Mutational analysis of a minibinder against a fungal glutathione transferase

The target is a glutathione transferase from leotiomyceta: MTMQPIFLWMTGPKQRAGPNPWKVVFLLEELGLPYELKVIDFSKVKSPPLTDLNPNGRVPVIEDPNRDLVLWESGAVLTYLVQEYDKDHVLTYTGGNEVHHLNQWLFFQTSGQGPYYGQAAWFRLLHSERVQSAIERYDNEVRRVLGVLEKALEGKEWLVGDKMTFADMAFVSYNSGVHLFFECQPGDGLKKFPNVEAWHRRMTSRDSWKKVLELQGTIEVNV

The starting design is a 65-residue minibinder with two helices: MDDDDEDAEERIERILERFEKRFAEYEERFMERIEDGDPDDRERLKKWLKSARNWFMAVAFEEIF

Structure prediction before any mutation:
């Protein structure tokens, strides 16, 4: 039986593609699933056709024709893809306390890392005025989030159990840019968090992530 | 449309202009703070900074706007 490709909506051109859709590409590559990128100009996300699929006007959005499903929220998308397509449970746990800890870490990524790294970037580079106390607050929150991860990884290679899961993978695209908040060289941003650094390198050395990096360099608007 | 949807594209363009100006200042400060006797390292970092500016722009917009 030939599976139809999953359509993944993201913004472009490459200068305007953000970290959340790349979580999904990373997982699609690990699962070996067929997919096609629908790249919309970032300036168009608050209008149809994207708002017909997601009233929040953000990416990623998937369309899965194999299940007649449209789904948004990167955490929900990752959970869905694993539940439906990770038949051998290579990237998940389905029972025990592990399944609840997977949810715990996924929600931490989507509620604690993503939005606050977003605020840090916003006040540093995008806000209409320079509000130093806000910049410092959100830079400190980036450090606090890394500290939580550092402590959780003490004596462990993965957040949950003994293997990489989609919960680990959800953090990679966001942590790839932390050196910019700390104004240091690439690769130095995680040096004060050696457990996070080792964990990040375990994931970014995989062929699936190298494919993500290749795609980031080449995407063009096609919607 | 109950918000300024017609203005959203104009607002985004103004924000993009501000970002480009501030990222250029950020890039200049970053390059000045890296003491480097090796010009090849500076060229690699410049190339990397051009590719990484997309990450800053997009993370803020994906989480905030």
């Amino acid at each position: 039986m030939t599976m139809q490709p999953i359509f993944l909506w993201m913004t472009g051109p490459k200068q305007r593609a953000g970290p959340n859709p790349w979580k999904v590409v990373f997982l699609l590559e690990e699962l070996g699933l067929p997919y096609e990128l629908k790249v919309i100009d970032f300036s168009k996300v608050k209008s149809p056709p994207l708002t017909d699929l997601n009233p929040n006007g953000r990416v990623p959005v998937i369309e899965d024709p194999n299940r007649d499903l449209v789904l948004w929220e990167s955490g929900a998308v990752l959970t869905y893809l694993v539940q439906e397509y990770d038949k051998d449970h290579v990237l998940t746990y389905t029972g025990g306390n592990e399944v609840h800890h997977l949810n715990q870490w996924l929600f931490f990524q989507t509620s604690g890392q993503g939005p606050y790294y977003g605020q840090a970037a916003w006040f540093r580079l995008l806000h209409s005025e320079r509000v130093q106390s806000a910049i410092e607050r959100y830079d400190n929150e980036v450090r606090r989030v890394l500290g939580v991860l550092e402590k959780a990884l003490e004596g462990k290679e993965w957040l949950v159990g003994d293997k990489m899961t989609f919960a680990d993978m959800a953090f990679v695209s966001y942590n790839s840019g932390v050196h910019l908040f700390f104004e240091c060289q690439p690769g130095d941003g995680l040096k004060k968090f050696p457990n996070v650094e080792a964990w990040h390198r375990r994931m970014t050395s995989r062929d699936s992530w190298k494919k993500v990096l290749e795609l980031q360099g080449t995407i063009e608007v096609n919607v | 449309m109950d918000d300024d949807d017609e203005d959203a594209e104009e607002r985004i363009e103004r924000i993009l202009e501000r970002f480009e100006k501030r990222f250029a200042e950020y890039e200049e400060r970053f390059m000045e703070r890296i003491e480097d006797g090796d010009p090849d390292d500076r060229e690699r970092l410049k190339k990397w900074l051009k590719s990484a500016r997309n990450w800053f722009m997009a993370v803020a917009f994906e989480e905030i706007f």

In the starting complex, the binder's first helix runs past target Phe42, the stretch from Trp122 to Ser128, and the loop around Glu183. Its second helix lies against target Tyr174, Leu180 and Phe181 and ends near target Asn20, Lys46 and Arg58. All structures here are predicted, and every binding outcome is computed from their interfaces rather than measured. Each mutant is built on and compared with the current lead, initially the starting design.

The Glu62Gln and Glu63Asp mutant has lower predicted affinity and is set aside. Binder Glu62 hydrogen-bonds to target Gly18 and Asn20, whereas Gln62 only grazes them. The shorter Asp63 bonds to the backbone of target Gly118 but loses the bonds to target Asn20, Arg58 and Tyr174. Loss of this polar network probably explains the decline, though neither mutation is isolated.

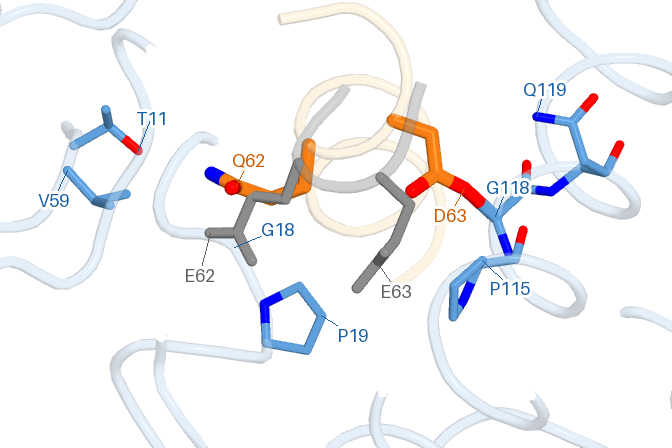
Glu62Gln and Glu63Asp, with old side chains in gray and new ones in orange, are shown near target Gly18, Pro19 and Gly118 in blue. Each close-up shows one of several predicted models, with close polar atoms joined by dashes; the discussion ignores those that don't recur across predictions.

Ile15Tyr with Phe30Arg raises predicted affinity, and this mutant becomes the current lead. In the first helix, Tyr15 keeps the isoleucine's contact with target Trp122 but not with Leu126. Phe30 rests against the target loop from Glu183 to Gln185, while Arg30 stays beside Glu183 and hydrogen-bonds to the Cys184 backbone. An aromatic partner for tryptophan and a hydrogen-bond donor at an acidic loop are both plausible contributors.

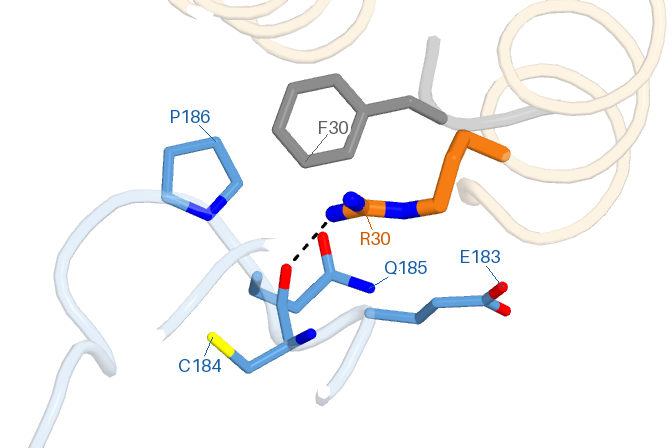
Phe30Arg is shown beside target Glu183, Cys184, Gln185 and Pro186.

Leu16Ser with Glu63His leaves predicted affinity about the same and is not kept. Ser16 gives up the leucine's contact with target Phe42. His63 lies against target Gly118 and Trp122 as the glutamate does, but lacks its backbone hydrogen bond to target Arg58. A negative charge at binder position 63 thus appears dispensable.

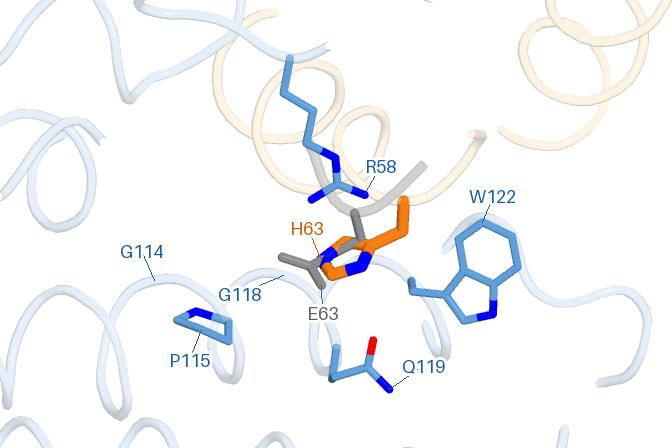
Glu63His is shown with target Arg58, Gly118 and Trp122.

Predicted affinity is far lower for Tyr15Met with Ala58Lys, so the current lead stands. There, binder Tyr15 touches target Trp122, and binder Ala58 sits against target Gly18. The mutant cannot be placed reliably on the target, leaving no new contacts to interpret. A long lysine may crowd the Gly18 loop, or the missing aromatic ring may matter.

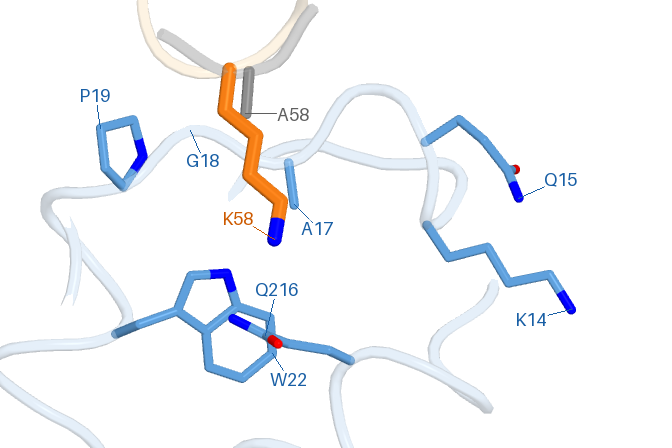
Ala58Lys is shown near target Gln15, Gly18 and Pro19.

Phe65Gln alone gives higher predicted affinity and is carried forward. The binder's terminal phenylalanine contacts target Val45, whereas glutamine settles against target Phe42 and Arg58, with a backbone hydrogen bond to the latter. Binder Ile64 also gains contact with Phe42, although binder Glu63 loses its bond to Arg58. The gain probably reflects a better seated C-terminus.

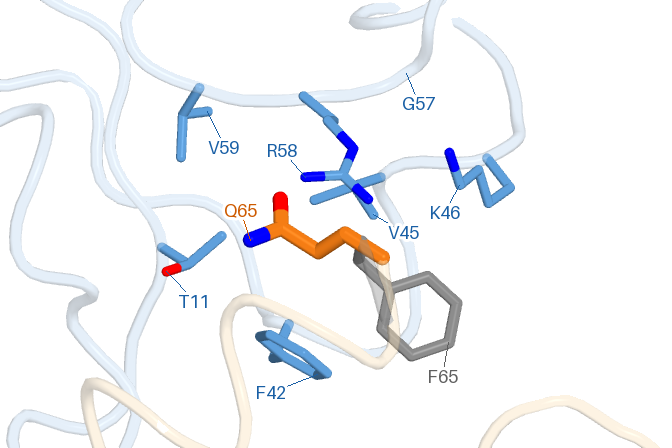
Phe65Gln is shown among target Phe42, Val45, Lys46 and Arg58.

Combining Phe19Trp and Ala60Gly lowers predicted affinity sharply, and both are dropped. Binder Phe19 spans target Leu125 and Leu126, but the larger tryptophan reaches only Leu126. Binder Ala60 fits against target Ala121 and Leu126, while glycine merely brushes Leu126. Both mutations thin the packing on this hydrophobic patch, and glycine may also destabilize the second helix.

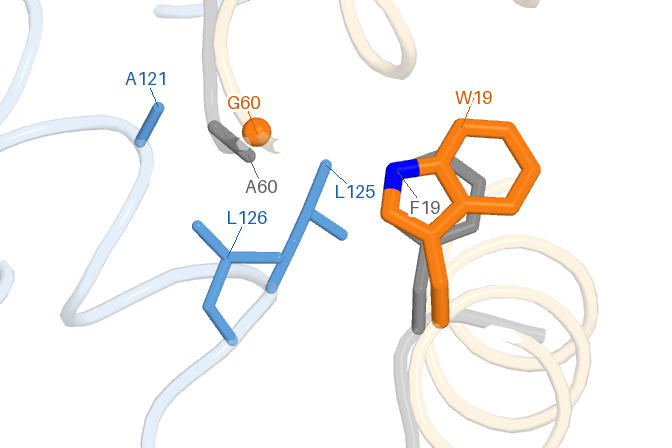
Phe19Trp and Ala60Gly are shown with target Ala121, Leu125 and Leu126.

The Ala58Thr and Glu62Asp mutant roughly matches the current lead in predicted affinity and does not replace it. Thr58 rests on target Gly18 and Pro19, which the alanine now only skims. Asp62 preserves the hydrogen bond to target Asn20 and the salt bridge to target Arg58, and adds a bond to target Tyr174. Losses elsewhere, including binder Ala60 against target Ala121, may offset these additions.

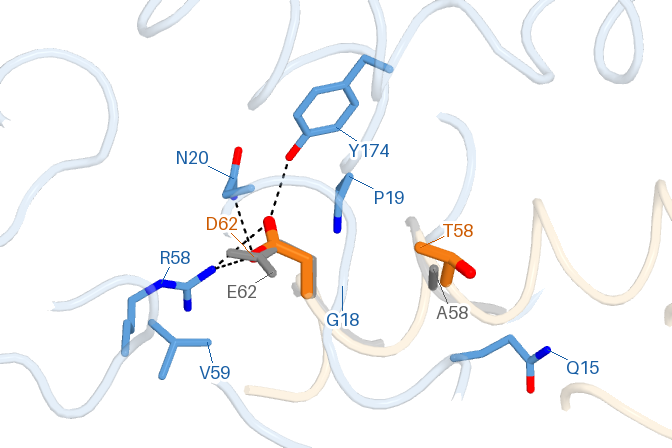
Ala58Thr and Glu62Asp are shown near target Gly18, Pro19, Asn20, Arg58 and Tyr174.

With Arg29Lys and Glu62Asn, predicted affinity is essentially unchanged, and neither is retained. Lys29 loses the arginine's salt bridge to target Glu183 and remains near the like-charged target Arg130. Asn62 loses the salt bridge to target Arg58 but forms a backbone hydrogen bond with it, and also bonds to target Asn20 and Tyr174. Hydrogen bonding may therefore matter more than charge at binder position 62.

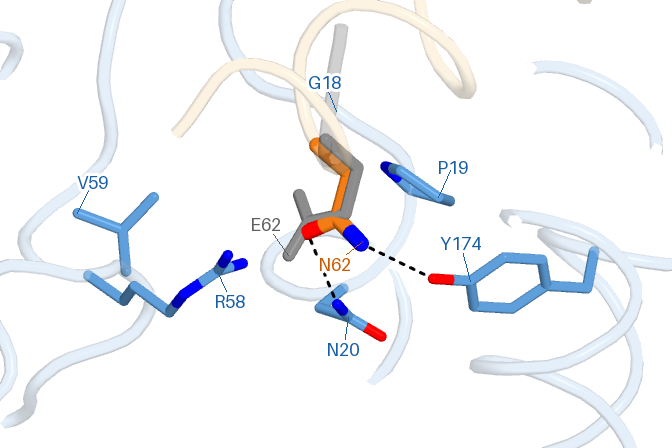
Glu62Asn is shown with target Asn20, Arg58 and Tyr174.

Ile64Ala makes little difference to predicted affinity and is not adopted. Binder Ile64 bridges target Phe42 and Trp122, and alanine keeps only the Phe42 contact. Nearby, binder Glu62 gains a backbone hydrogen bond to target Arg58. A bulky side chain seems unnecessary at position 64.

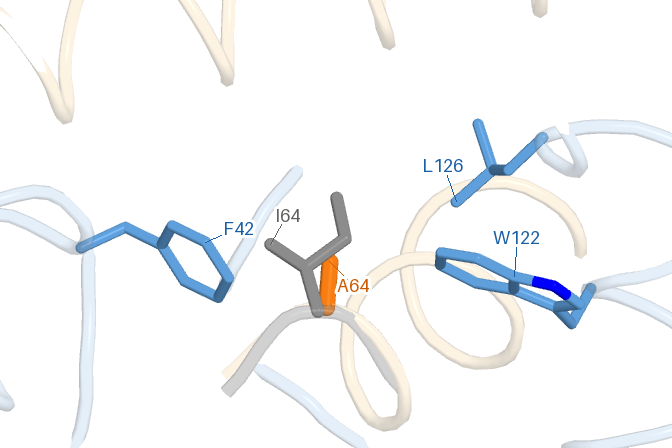
Ile64Ala is shown beside target Phe42, Trp122 and Leu126.

Tyr15Lys with Asn54His has lower predicted affinity, leaving the current lead in place. Binder Tyr15 now covers both target Trp122 and Leu126, whereas lysine contacts only Trp122. Either residue at binder position 54 makes only glancing contact with target Gln15. Exchanging a ring for a charged chain on a hydrophobic surface is the likelier cause, although the pair does not prove it.

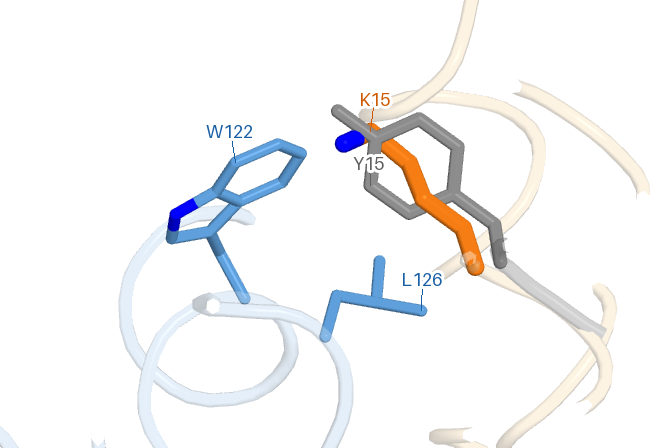
Tyr15Lys is shown against target Trp122 and Leu126.

For Arg22Met, predicted affinity stays level, and the arginine is kept. Methionine retains the contact with target Leu125 but cannot reproduce the hydrogen bond to the backbone of target His127. A new bond between the backbones of binder Phe19 and target Leu125 may compensate.

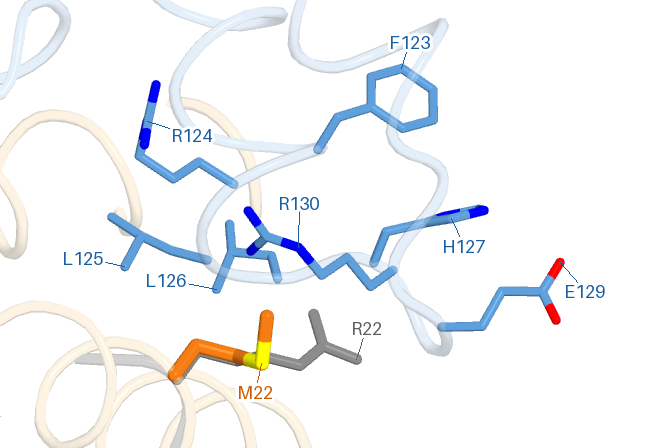
Arg22Met is shown near target Leu125, His127 and Arg130.

Arg18Lys with Asn54Asp yields similar predicted affinity and is not carried forward. Binder Arg18 hydrogen-bonds to the backbone of target Leu126 and lies along Leu126, His127 and Ser128, while lysine simply touches Leu126. Asp54 loses the asparagine's faint contact with target Gln15. These interactions appear replaceable, perhaps helped by a new salt bridge from binder Glu9 to target Arg16.

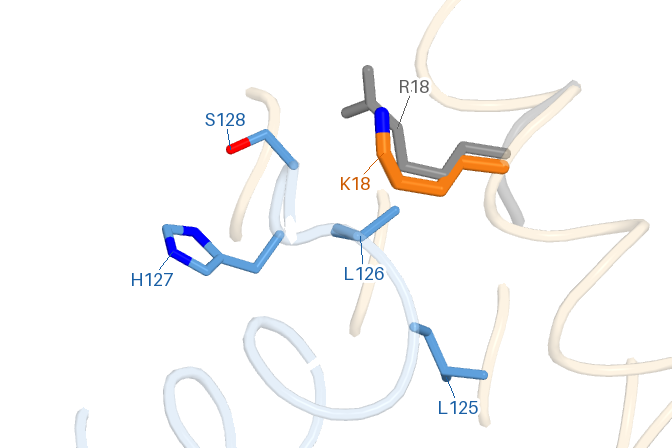
Arg18Lys is shown alongside target Leu126, His127 and Ser128.

The Tyr26Lys and Gln65Val mutant has much lower predicted affinity and is discarded. Binder Tyr26 hydrogen-bonds to the backbone of target Leu180 and contacts target Glu183, but lysine only grazes target Leu125. Val65 leaves target Phe42 and Arg58 for Lys46 and Trp122. The whole binder shifts, and its Arg18 loses hold of target Leu126. Either mutation could drive this rearrangement.

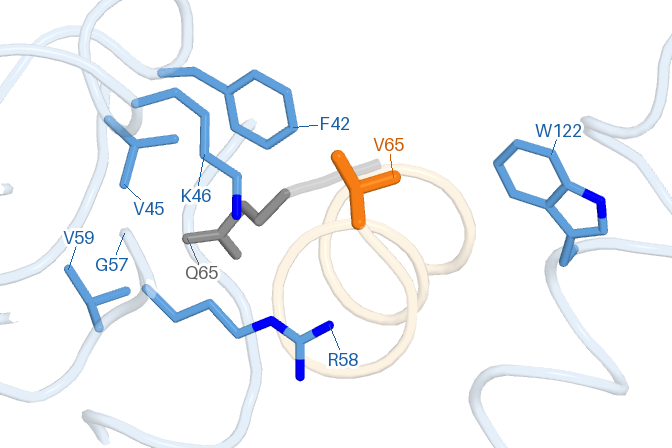
Gln65Val is shown with target Phe42, Lys46, Arg58 and Trp122.

Tyr26Asn with Phe61Asp brings a large drop in predicted affinity, and neither is kept. In the current lead, binder Tyr26 engages target Leu180 and Glu183, and binder Phe61 lies against target Phe42 and Leu126. The mutant has no dependable modelled placement, so its contacts cannot explain the result. A carboxylate between two hydrophobic side chains would be costly, though the change at position 26 may also contribute.

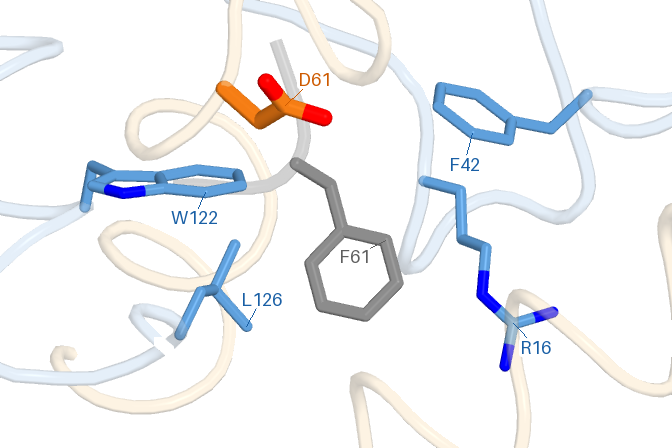
Phe61Asp, laid onto the current lead's pose, is shown with target Arg16, Phe42, Trp122 and Leu126.

Gln65Glu on its own makes predicted affinity far lower, so glutamine stays. Despite its similar shape, glutamate loses the contacts with target Phe42 and Arg58 and scarcely reaches target Lys46. Nearby positive residues might be expected to welcome an acid, and the contacts do not reveal why it disengages. The neutral amide's ability to donate hydrogen bonds, or its lower cost of burial, may be the difference.

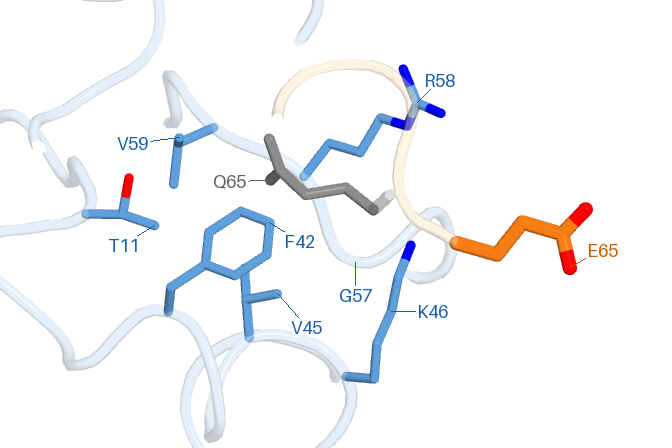
Gln65Glu is shown among target Phe42, Lys46, Arg58 and Val59.

Tyr26Ile with Trp55Tyr has higher predicted affinity and becomes the current lead. Ile26 gives up the tyrosine's contacts with target Leu180 and Glu183 and only brushes target Arg124 and Leu125. Like the tryptophan, Tyr55 lies against target Tyr174 and Ser176 through Val178, but it loses Leu180 and Phe181 and hydrogen-bonds to the backbone of Tyr174 instead of Ser173. Elsewhere, binder Glu25 gains a salt bridge to target Arg130, and binder Ala58 meets target Gly18. Smaller side chains may let the helices settle more favorably, but the local contacts do not clearly explain the gain or assign it to either mutation.

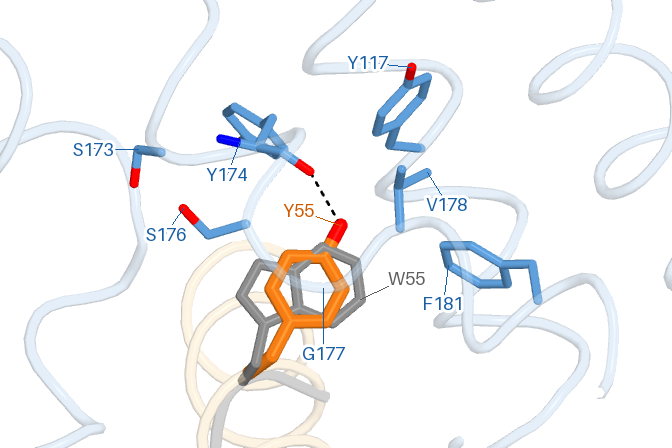
Trp55Tyr is shown with target Ser173, Tyr174, Val178 and Phe181.

This mutant is the best design overall, with far higher predicted affinity than the start. It carries Ile15Tyr, Tyr26Ile, Phe30Arg, Trp55Tyr and Phe65Gln, and its interface is modelled with confidence.

Its sequence is: MDDDDEDAEERIERYLERFEKRFAEIEERRMERIEDGDPDDRERLKKWLKSARNYFMAVAFEEIQ

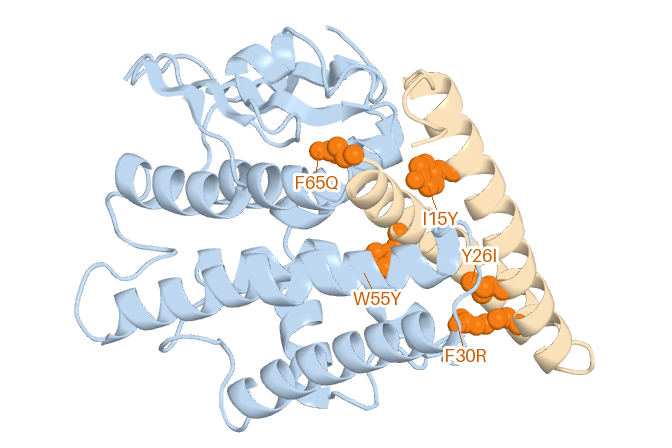
The final complex is shown with the target in pale blue, the binder in pale orange and the side chains that differ from the start as orange spheres.

The predictions favor a binder that covers the hydrophobic surface of target Phe42, Trp122, Leu125 and Leu126, using aromatic residues at binder positions 15, 19 and 61 and alanine at 60. Along target Tyr174 to Cys184, the favored design presents Trp48, Tyr55 and Phe56, with Arg30 bonding to the target backbone and Ile26 at the interface edge. The choices at 15, 26, 30 and 55 are supported only as members of pairs. The clearest single preference is neutral, polar glutamine at binder position 65, which in the final model contacts target Phe42, Val45 and Arg58 and hydrogen-bonds to the backbone of target Val59. Binder position 62 appears to suit side chains that keep a hydrogen bond to target Asn20, as glutamate, aspartate and asparagine do, while positions 16, 18, 22, 29 and 64 tolerate the substitutions tried.

The predictions most directly disfavor glutamate at binder position 65. On the weaker evidence of paired mutations, they also argue against lysine or methionine at 15, tryptophan at 19 with glycine at 60, lysine or asparagine at 26, lysine at 58, aspartate at 61, glutamine at 62 with aspartate at 63, and valine at 65.